Student: The target is a helix-turn-helix domain protein from Caldicellulosiruptor.

Target sequence: MNILEKLRRERNLSISKVSIKTGLNYNILWQVEKGYRKAYPRMMKALSEFYGVAVNEIFEDDGTPKVVNR

Starting antibody Fv, numbered sequentially along each chain: VH: QVQLVESGGGVVQPGRSLRLSCAASGFTISDYFMHWVRQTTGKGLEWVAIIFREGGDEYYADSVKGRLTISRDNSKNTLYLQMNSLRVEDTALYYCARDGPLGPDQILGFAIWGQGTMVTVSS VL: DIQMTQSPSTLSASVGDRVTITCRASQSVYDDLAWYQQKPGKAPNLLIYKTDSLESGVPSRFSGSGSGTEFTLTISSLQPDDFATYYCQQYAFRYTFGQGTRVEIK

Here is the predicted structure of the unmutated complex.
Amino acid sequence: MNILEKLRRERNLSISKVSIKTGLNYNILWQVEKGYRKAYPRMMKALSEFYGVAVNEIFEDDGTPKVVNR
Amino acid sequence: QVQLVESGGGVVQPGRSLRLSCAASGFTISDYFMHWVRQTTGKGLEWVAIIFREGGDEYYADSVKGRLTISRDNSKNTLYLQMNSLRVEDTALYYCARDGPLGPDQILGFAIWGQGTMVTVSS
Amino acid sequence: DIQMTQSPSTLSASVGDRVTITCRASQSVYDDLAWYQQKPGKAPNLLIYKTDSLESGVPSRFSGSGSGTEFTLTISSLQPDDFATYYCQQYAFRYTFGQGTRVEIK
């Protein structure tokens, strides 16, 4: 699980609701959350603002969502 | 064969209502993100609304929010656009369109369109 | 919103010509850009998605390039079937179309 999925599930949100609230494309969000795609800078900023969490807490420098370790 | 067919356009006065239909064949409409897009000679193509696959979440362009409502009837395999409080600037050819499939392949874009139905709002 | 601006608005060309159409975004859309072809009385037809990927059935004379804010559609050797209006569309943030480029016979 990565931190994007964790933040979304903690808030009881679907990916469609995140897409609607942020304006980001659903398929692109889905691909980033599933690890098929890195987030680009505007997406990182939008998700940081939406979740209220600093960019460097969510993403590696290259736009890869951070893994939530147990 | 995959097809979308719009209907329900017409000439109406400002402030009136109109309901557009988009009948889908060859695929199940609820498996896809579906859109309305409108076209004028002055503004060209303008995205209007999306309805998300399953769940049925919706989102609208600011220019139509609160007045136009996208919906679907899965039993009729049909997409709708309810248009209320119509304005002259809503005059356009209205298309329904199917978004690309969800998946890792990044096949994005509107590959399937209907022929369009014309809405004219004039006094 | 991200504004998409195409140039030229109209282009006159002959069969066999190389045609290039430009699309500029007001902000970076990275590679999340599509191109559509529209003939009079017909719906738009998807040509290219993700900047340079050809949709199934699109002839190889069509190609796309660019990234960020500047994108091009190229027709390597214009055919009679290619006289149409072309639209770019970004889908990175909401959905925004360019105003169109009409390619007409010289």

Every structure and every effect on binding here is a computed prediction, not a measurement.

What does heavy D57R do?

Tutor: It makes a far poorer predicted binder, so the starting design remains the current lead. Heavy Asp57 forms a salt bridge with target Lys17, hydrogen-bonds to target Ser16 and rests against target Ile20. With arginine, no reliable binding arrangement emerges. A likely reason is that a longer, positive side chain replaces attraction to the lysine with repulsion.

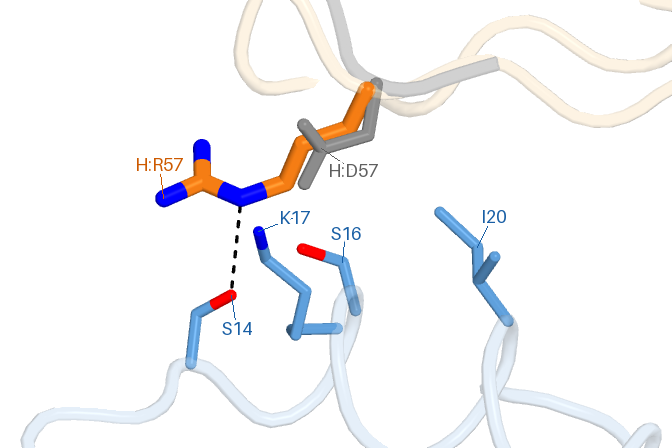
Heavy D57R, with the old side chain gray, the new one orange, and target Ser14, Ser16, Lys17 and Ile20 blue. These views use one predicted model apiece and draw its polar contacts as dashes; the text goes by what most predictions agree on, which may be fewer bonds.

Student: How does light Y91W fare?

Tutor: It is expected to bind about as well, and is not kept. Both residues hydrogen-bond to target Asn25 through their backbone, which may explain why either ring serves. Elsewhere, heavy Gln106 gains a hydrogen bond to target Asn27, while light Arg94 loses its backbone bond to target Gly23.

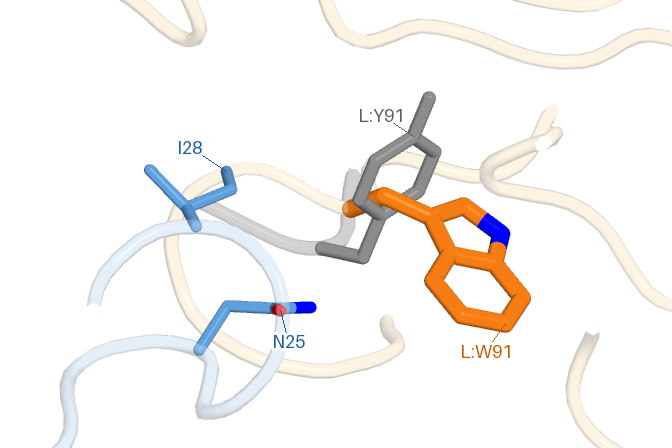
Light Y91W beside target Asn25 and Ile28.

Student: And light F93L?

Tutor: This variant is a comparable predicted binder, so phenylalanine stays. Light Phe93 lies against target Gly23 and Arg42, whereas leucine reaches only the glycine. The ring's contact with the arginine seems dispensable.

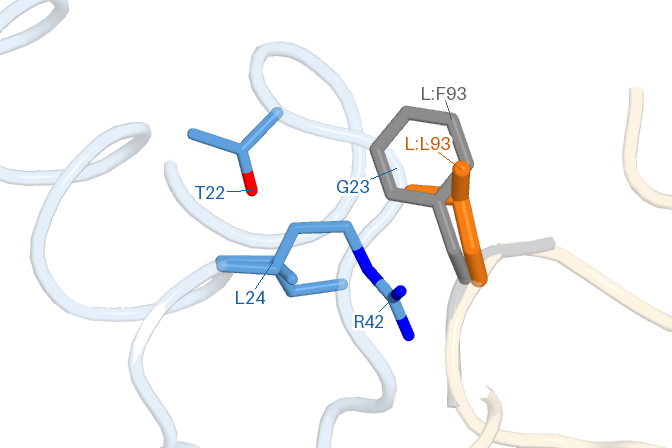
Light F93L with target Thr22, Gly23, Leu24 and Arg42.

Student: What about light K50Y?

Tutor: It is expected to be a weaker binder and is dropped. Light Lys50 sits near target Arg37, so removing its positive charge might look helpful. But tyrosine only grazes that arginine, and light Asp31 loses its salt bridge to it. Perhaps the lysine helps position nearby acidic side chains of the binder.

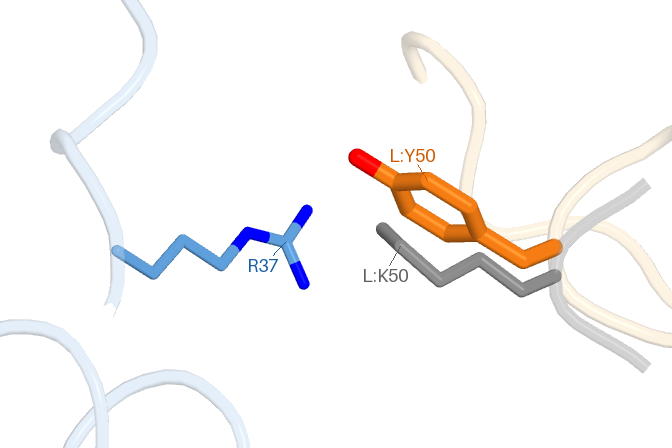
Light K50Y near target Arg37.

Student: What happens with heavy Y59P?

Tutor: The result is a far poorer predicted binder, and the current lead stands. Proline touches target Ile20, as tyrosine does, but its neighbors suffer: heavy Phe52 loses target Ser19, and heavy Asp57 loses both its hydrogen bond and its packing with target Ser16. Proline restricts the backbone and lacks an amide hydrogen, so it probably distorts CDR-H2.

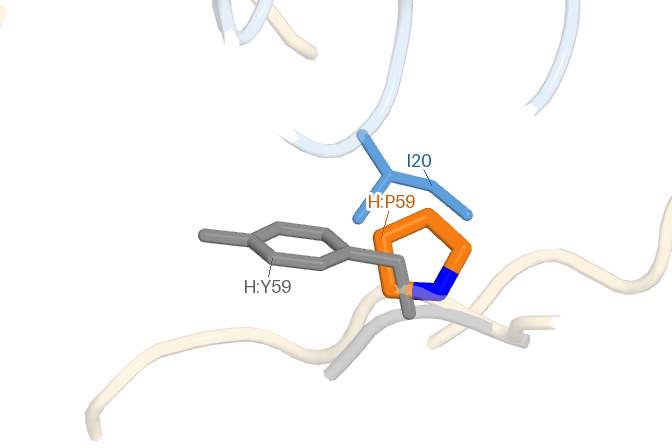
Heavy Y59P next to target Ile20.

Student: And heavy L102F, in CDR-H3?

Tutor: That is a poorer predicted binder, so leucine stays. Both side chains nestle against target Tyr26, Asn27 and Trp30, and the contacts do not explain the difference.

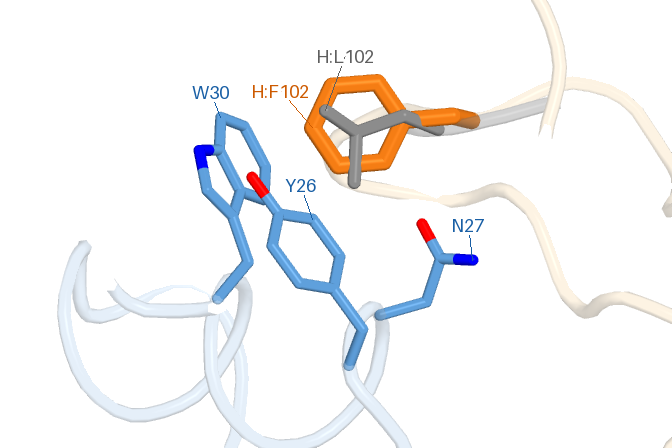
Heavy L102F among target Tyr26, Asn27 and Trp30.

Student: What does light D32T do?

Tutor: It gives a better predicted binder, which becomes the current lead. In CDR-L1, light Asp32 touches target Ile28 and forms a salt bridge with target Arg37. Threonine keeps the isoleucine contact and gives up the bridge. Plausibly, a neutral side chain with a methyl group suits that nonpolar neighbor, and costs less to remove from water than a carboxylate.

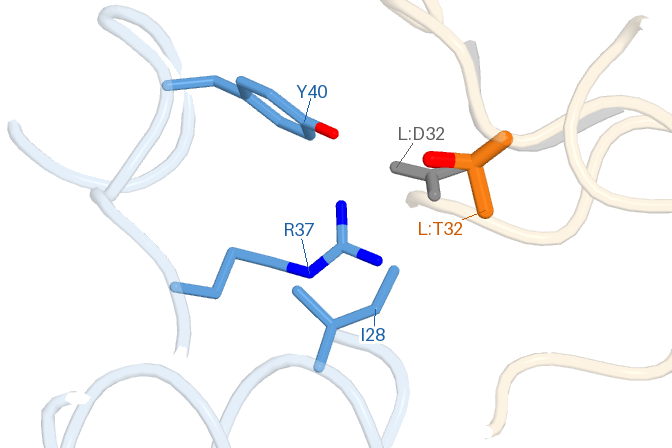
Light D32T with target Ile28, Arg37 and Tyr40.

Student: How about heavy L108F?

Tutor: Predicted binding is essentially unchanged, and the change is left out. In the current lead, heavy Leu108 has no persistent contact with the target, and phenylalanine finds none either. Light Tyr30 loses touch with target Pro41, at no evident cost.

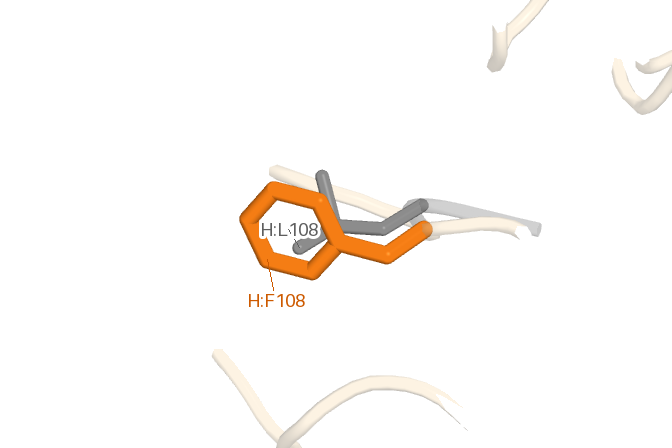
Heavy L108F, with no target residue close enough to be drawn.

Student: What comes of heavy G55D?

Tutor: It is expected to be an equally strong binder and is not adopted. Where glycine has no lasting contact, aspartate hydrogen-bonds to target Ser14 and Ser16 and forms a salt bridge with target Lys17. Heavy Gln106 also gains a backbone bond to target Asn27, while heavy Asp57 loses its packing against target Ser16. The new polar bonds may only repay the cost of shedding water.

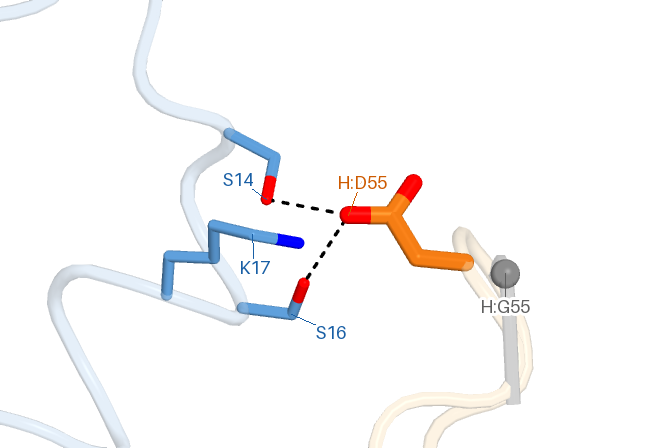
Heavy G55D beside target Ser14, Ser16 and Lys17.

Student: And light Y95D?

Tutor: This variant is expected to be a weaker binder, so tyrosine stays. Light Tyr95 only brushes target Asn25, and aspartate makes no stable contact. So small a loss hardly explains the result, though the ring may support CDR-L3 from within the antibody.

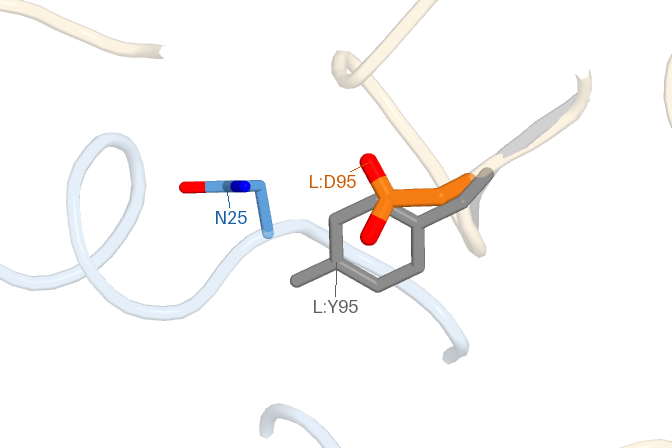
Light Y95D near target Asn25.

Student: What about light Q27E?

Tutor: It is a similar predicted binder, leaving the current lead in place. Glutamine's hydrogen bond to target Arg42 becomes a salt bridge with glutamate. The charges match, but one polar interaction apparently just substitutes for another.

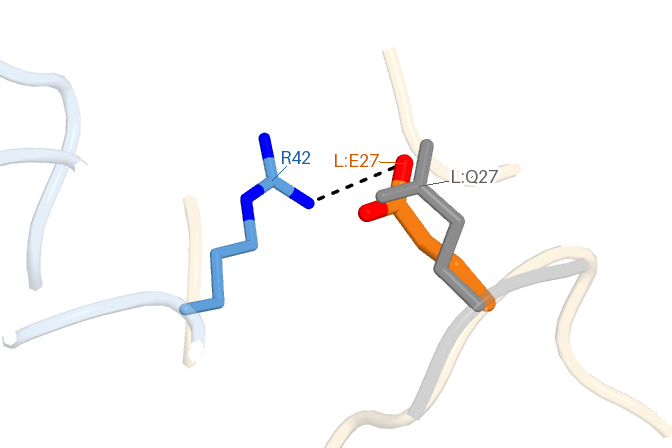
Light Q27E next to target Arg42.

Student: How does heavy F33N turn out?

Tutor: It is expected to be a stronger binder and joins light D32T in the current lead. Like phenylalanine, asparagine at this CDR-H1 position lies against target Tyr26, but it also hydrogen-bonds to target Asn27. Heavy Arg53 now reaches that same tyrosine, and the backbone of heavy Gly100 bonds to target Asn27. The smaller, polar residue may let the surrounding loops settle closer.

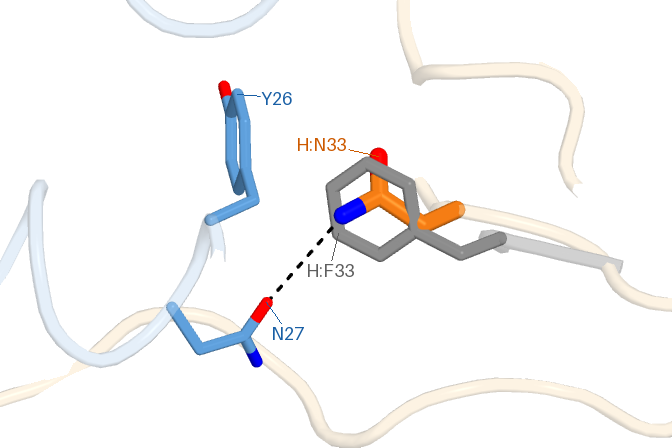
Heavy F33N with target Tyr26 and Asn27.

Student: And heavy Q106F?

Tutor: That is neither a better nor a poorer predicted binder, and it is not kept. Glutamine leans on target Gln31, while phenylalanine bonds to it through the backbone. Heavy Ile107 picks up target Ile28 and Gln31, but heavy Leu108 loses a contact it has with target Asn27 in the current lead. The loop seems to make an even trade.

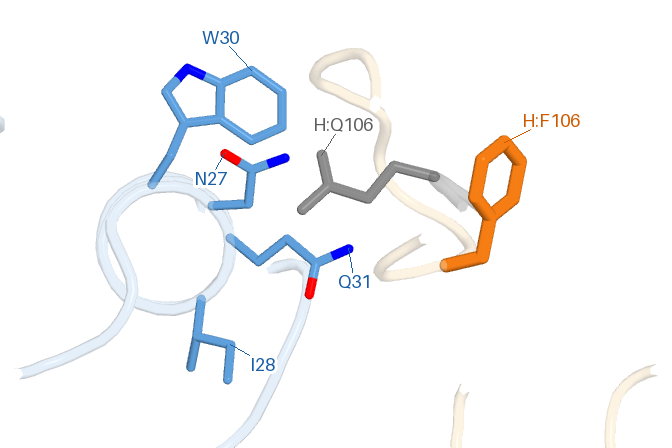
Heavy Q106F near target Asn27, Ile28, Trp30 and Gln31.

Student: What happens with light Y30D?

Tutor: It is expected to bind about as strongly, so the current lead is unchanged. Light Tyr30 lies along target Tyr40, Pro41 and Arg42 and hydrogen-bonds to that arginine's backbone. Aspartate retains only the contact with target Tyr40. The contacts leave it unclear why losing so much costs so little.

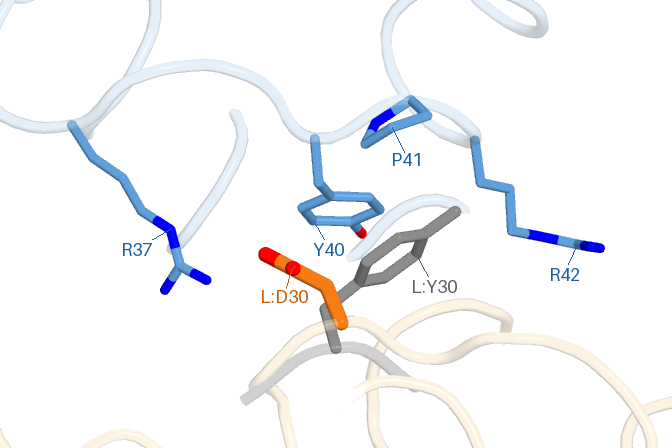
Light Y30D beside target Arg37, Tyr40, Pro41 and Arg42.

Student: How about light A92F?

Tutor: This is a better predicted binder and becomes the current lead. Light Ala92 offers just a backbone hydrogen bond to target Tyr40. Phenylalanine fits against target Leu24, Tyr40, Arg42 and Met43, and its backbone pairs with that of target Asn25. Light Asp31 and Thr32 also close in on target Tyr40, the aspartate with a hydrogen bond.

In exchange, light Gln27 loses its hydrogen bond to target Arg42, and light Asp31 its salt bridge to target Arg37. Covering a largely nonpolar patch that alanine is too short to fill probably outweighs those losses.

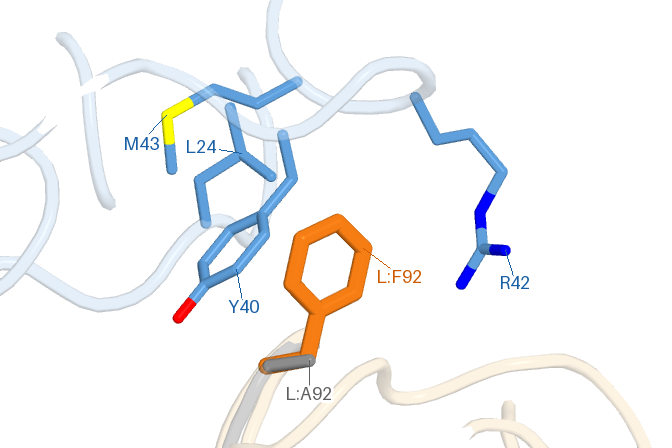
Light A92F among target Leu24, Tyr40, Arg42 and Met43.

Student: What does heavy F52H do?

Tutor: It yields an equivalent predicted binder and is not carried forward. Heavy Phe52 touches target Ser16, Ser19, Ile20 and Tyr26. Histidine loses target Ser19, keeps the rest and adds a hydrogen bond to target Ser16. Meanwhile, heavy Asp57 settles against target Lys17, and light Arg94 loses its bond to the backbone of target Ser19. Either flat ring appears to suit this partly polar surface.

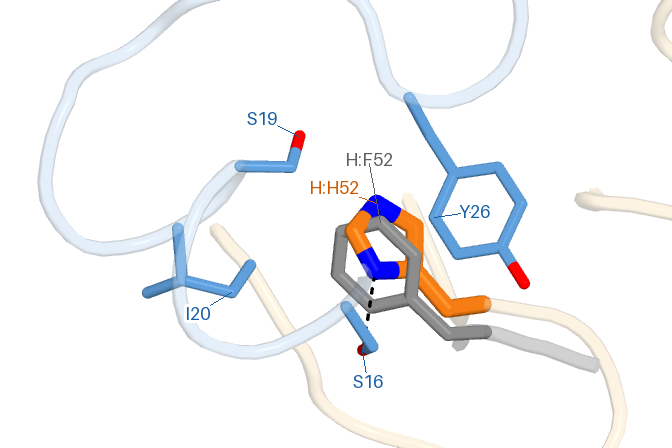
Heavy F52H with target Ser16, Ser19, Ile20 and Tyr26.

Student: And heavy P104V?

Tutor: Expected binding strength stays about level, and proline remains. Both residues touch target Tyr36 and make a backbone hydrogen bond to target Gln31. A compact nonpolar side chain seems sufficient, with or without proline's ring.

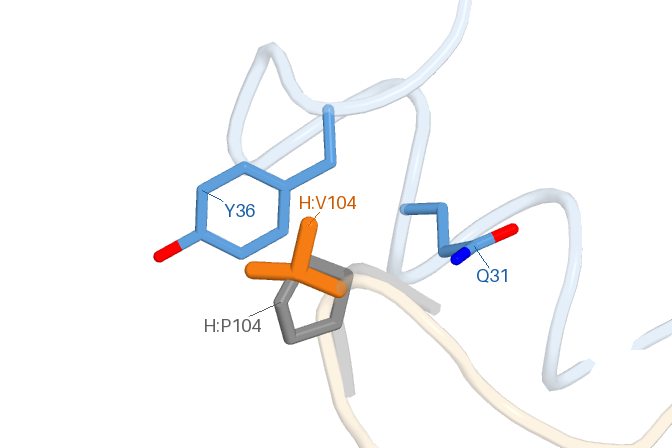
Heavy P104V beside target Gln31 and Tyr36.

Student: What about heavy G103Y?

Tutor: As a predicted binder it is on a par with the current lead, so glycine stays. The backbone hydrogen bond to target Gln31 survives, and the added ring finds no steady partner, which may be why it matters little. Heavy Asp57 gains packing against target Lys17, while light Arg94 loses its bond to the backbone of target Ser19.

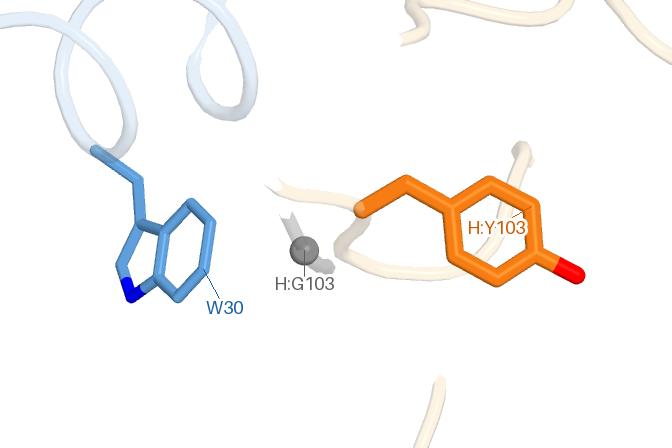
Heavy G103Y near target Trp30.

Student: Which design comes out best overall?

Tutor: The one combining heavy F33N with light D32T/A92F. It is expected to be a far stronger binder than the starting design, and its interface is predicted with confidence.

Its sequence: VH: QVQLVESGGGVVQPGRSLRLSCAASGFTISDYNMHWVRQTTGKGLEWVAIIFREGGDEYYADSVKGRLTISRDNSKNTLYLQMNSLRVEDTALYYCARDGPLGPDQILGFAIWGQGTMVTVSS VL: DIQMTQSPSTLSASVGDRVTITCRASQSVYDTLAWYQQKPGKAPNLLIYKTDSLESGVPSRFSGSGSGTEFTLTISSLQPDDFATYYCQQYFFRYTFGQGTRVEIK

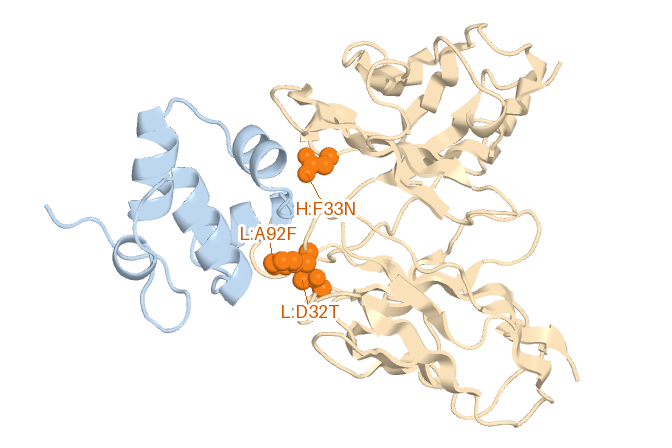
The whole final complex, with the target pale blue, the binder pale orange, and heavy Asn33, light Thr32 and light Phe92 as orange spheres.

Student: So what does this target want from a binder?

Tutor: On the light chain, the predictions favor a large nonpolar ring at position 92, covering target Leu24, Tyr40, Arg42 and Met43, and a small neutral residue at position 32, beside target Ile28 and Tyr40. Light Tyr91, Phe92 and Arg94 add hydrogen bonds that involve the backbone, around target Gly23 and Asn25.

On the heavy chain, they favor an acidic residue at position 57, facing target Lys17, supported by a ring at 52 and tyrosine at 59 over target Ile20. Leucine is preferred to phenylalanine at heavy 102, against target Tyr26, Asn27 and Trp30, while the CDR-H3 backbone bonds to target Asn27 and Gln31. At heavy 33, the smaller, polar asparagine is favored. Its own hydrogen bond to target Asn27 is absent from the final model, but the new contacts of heavy Arg53 and Gly100 persist, so making room may be what matters.

Above all, the predictions argue against arginine at heavy 57 and proline at heavy 59. They also disfavor tyrosine at light 50 and aspartate at light 95, although the original residues there show little favorable contact with the target. Extra salt bridges from heavy 55 or light 27 bring no predicted gain, nor do added rings at heavy 103, 106 or 108. What the predictions favor is keeping the existing charge pair with target Lys17 and placing bulk where the target has a nonpolar patch to receive it.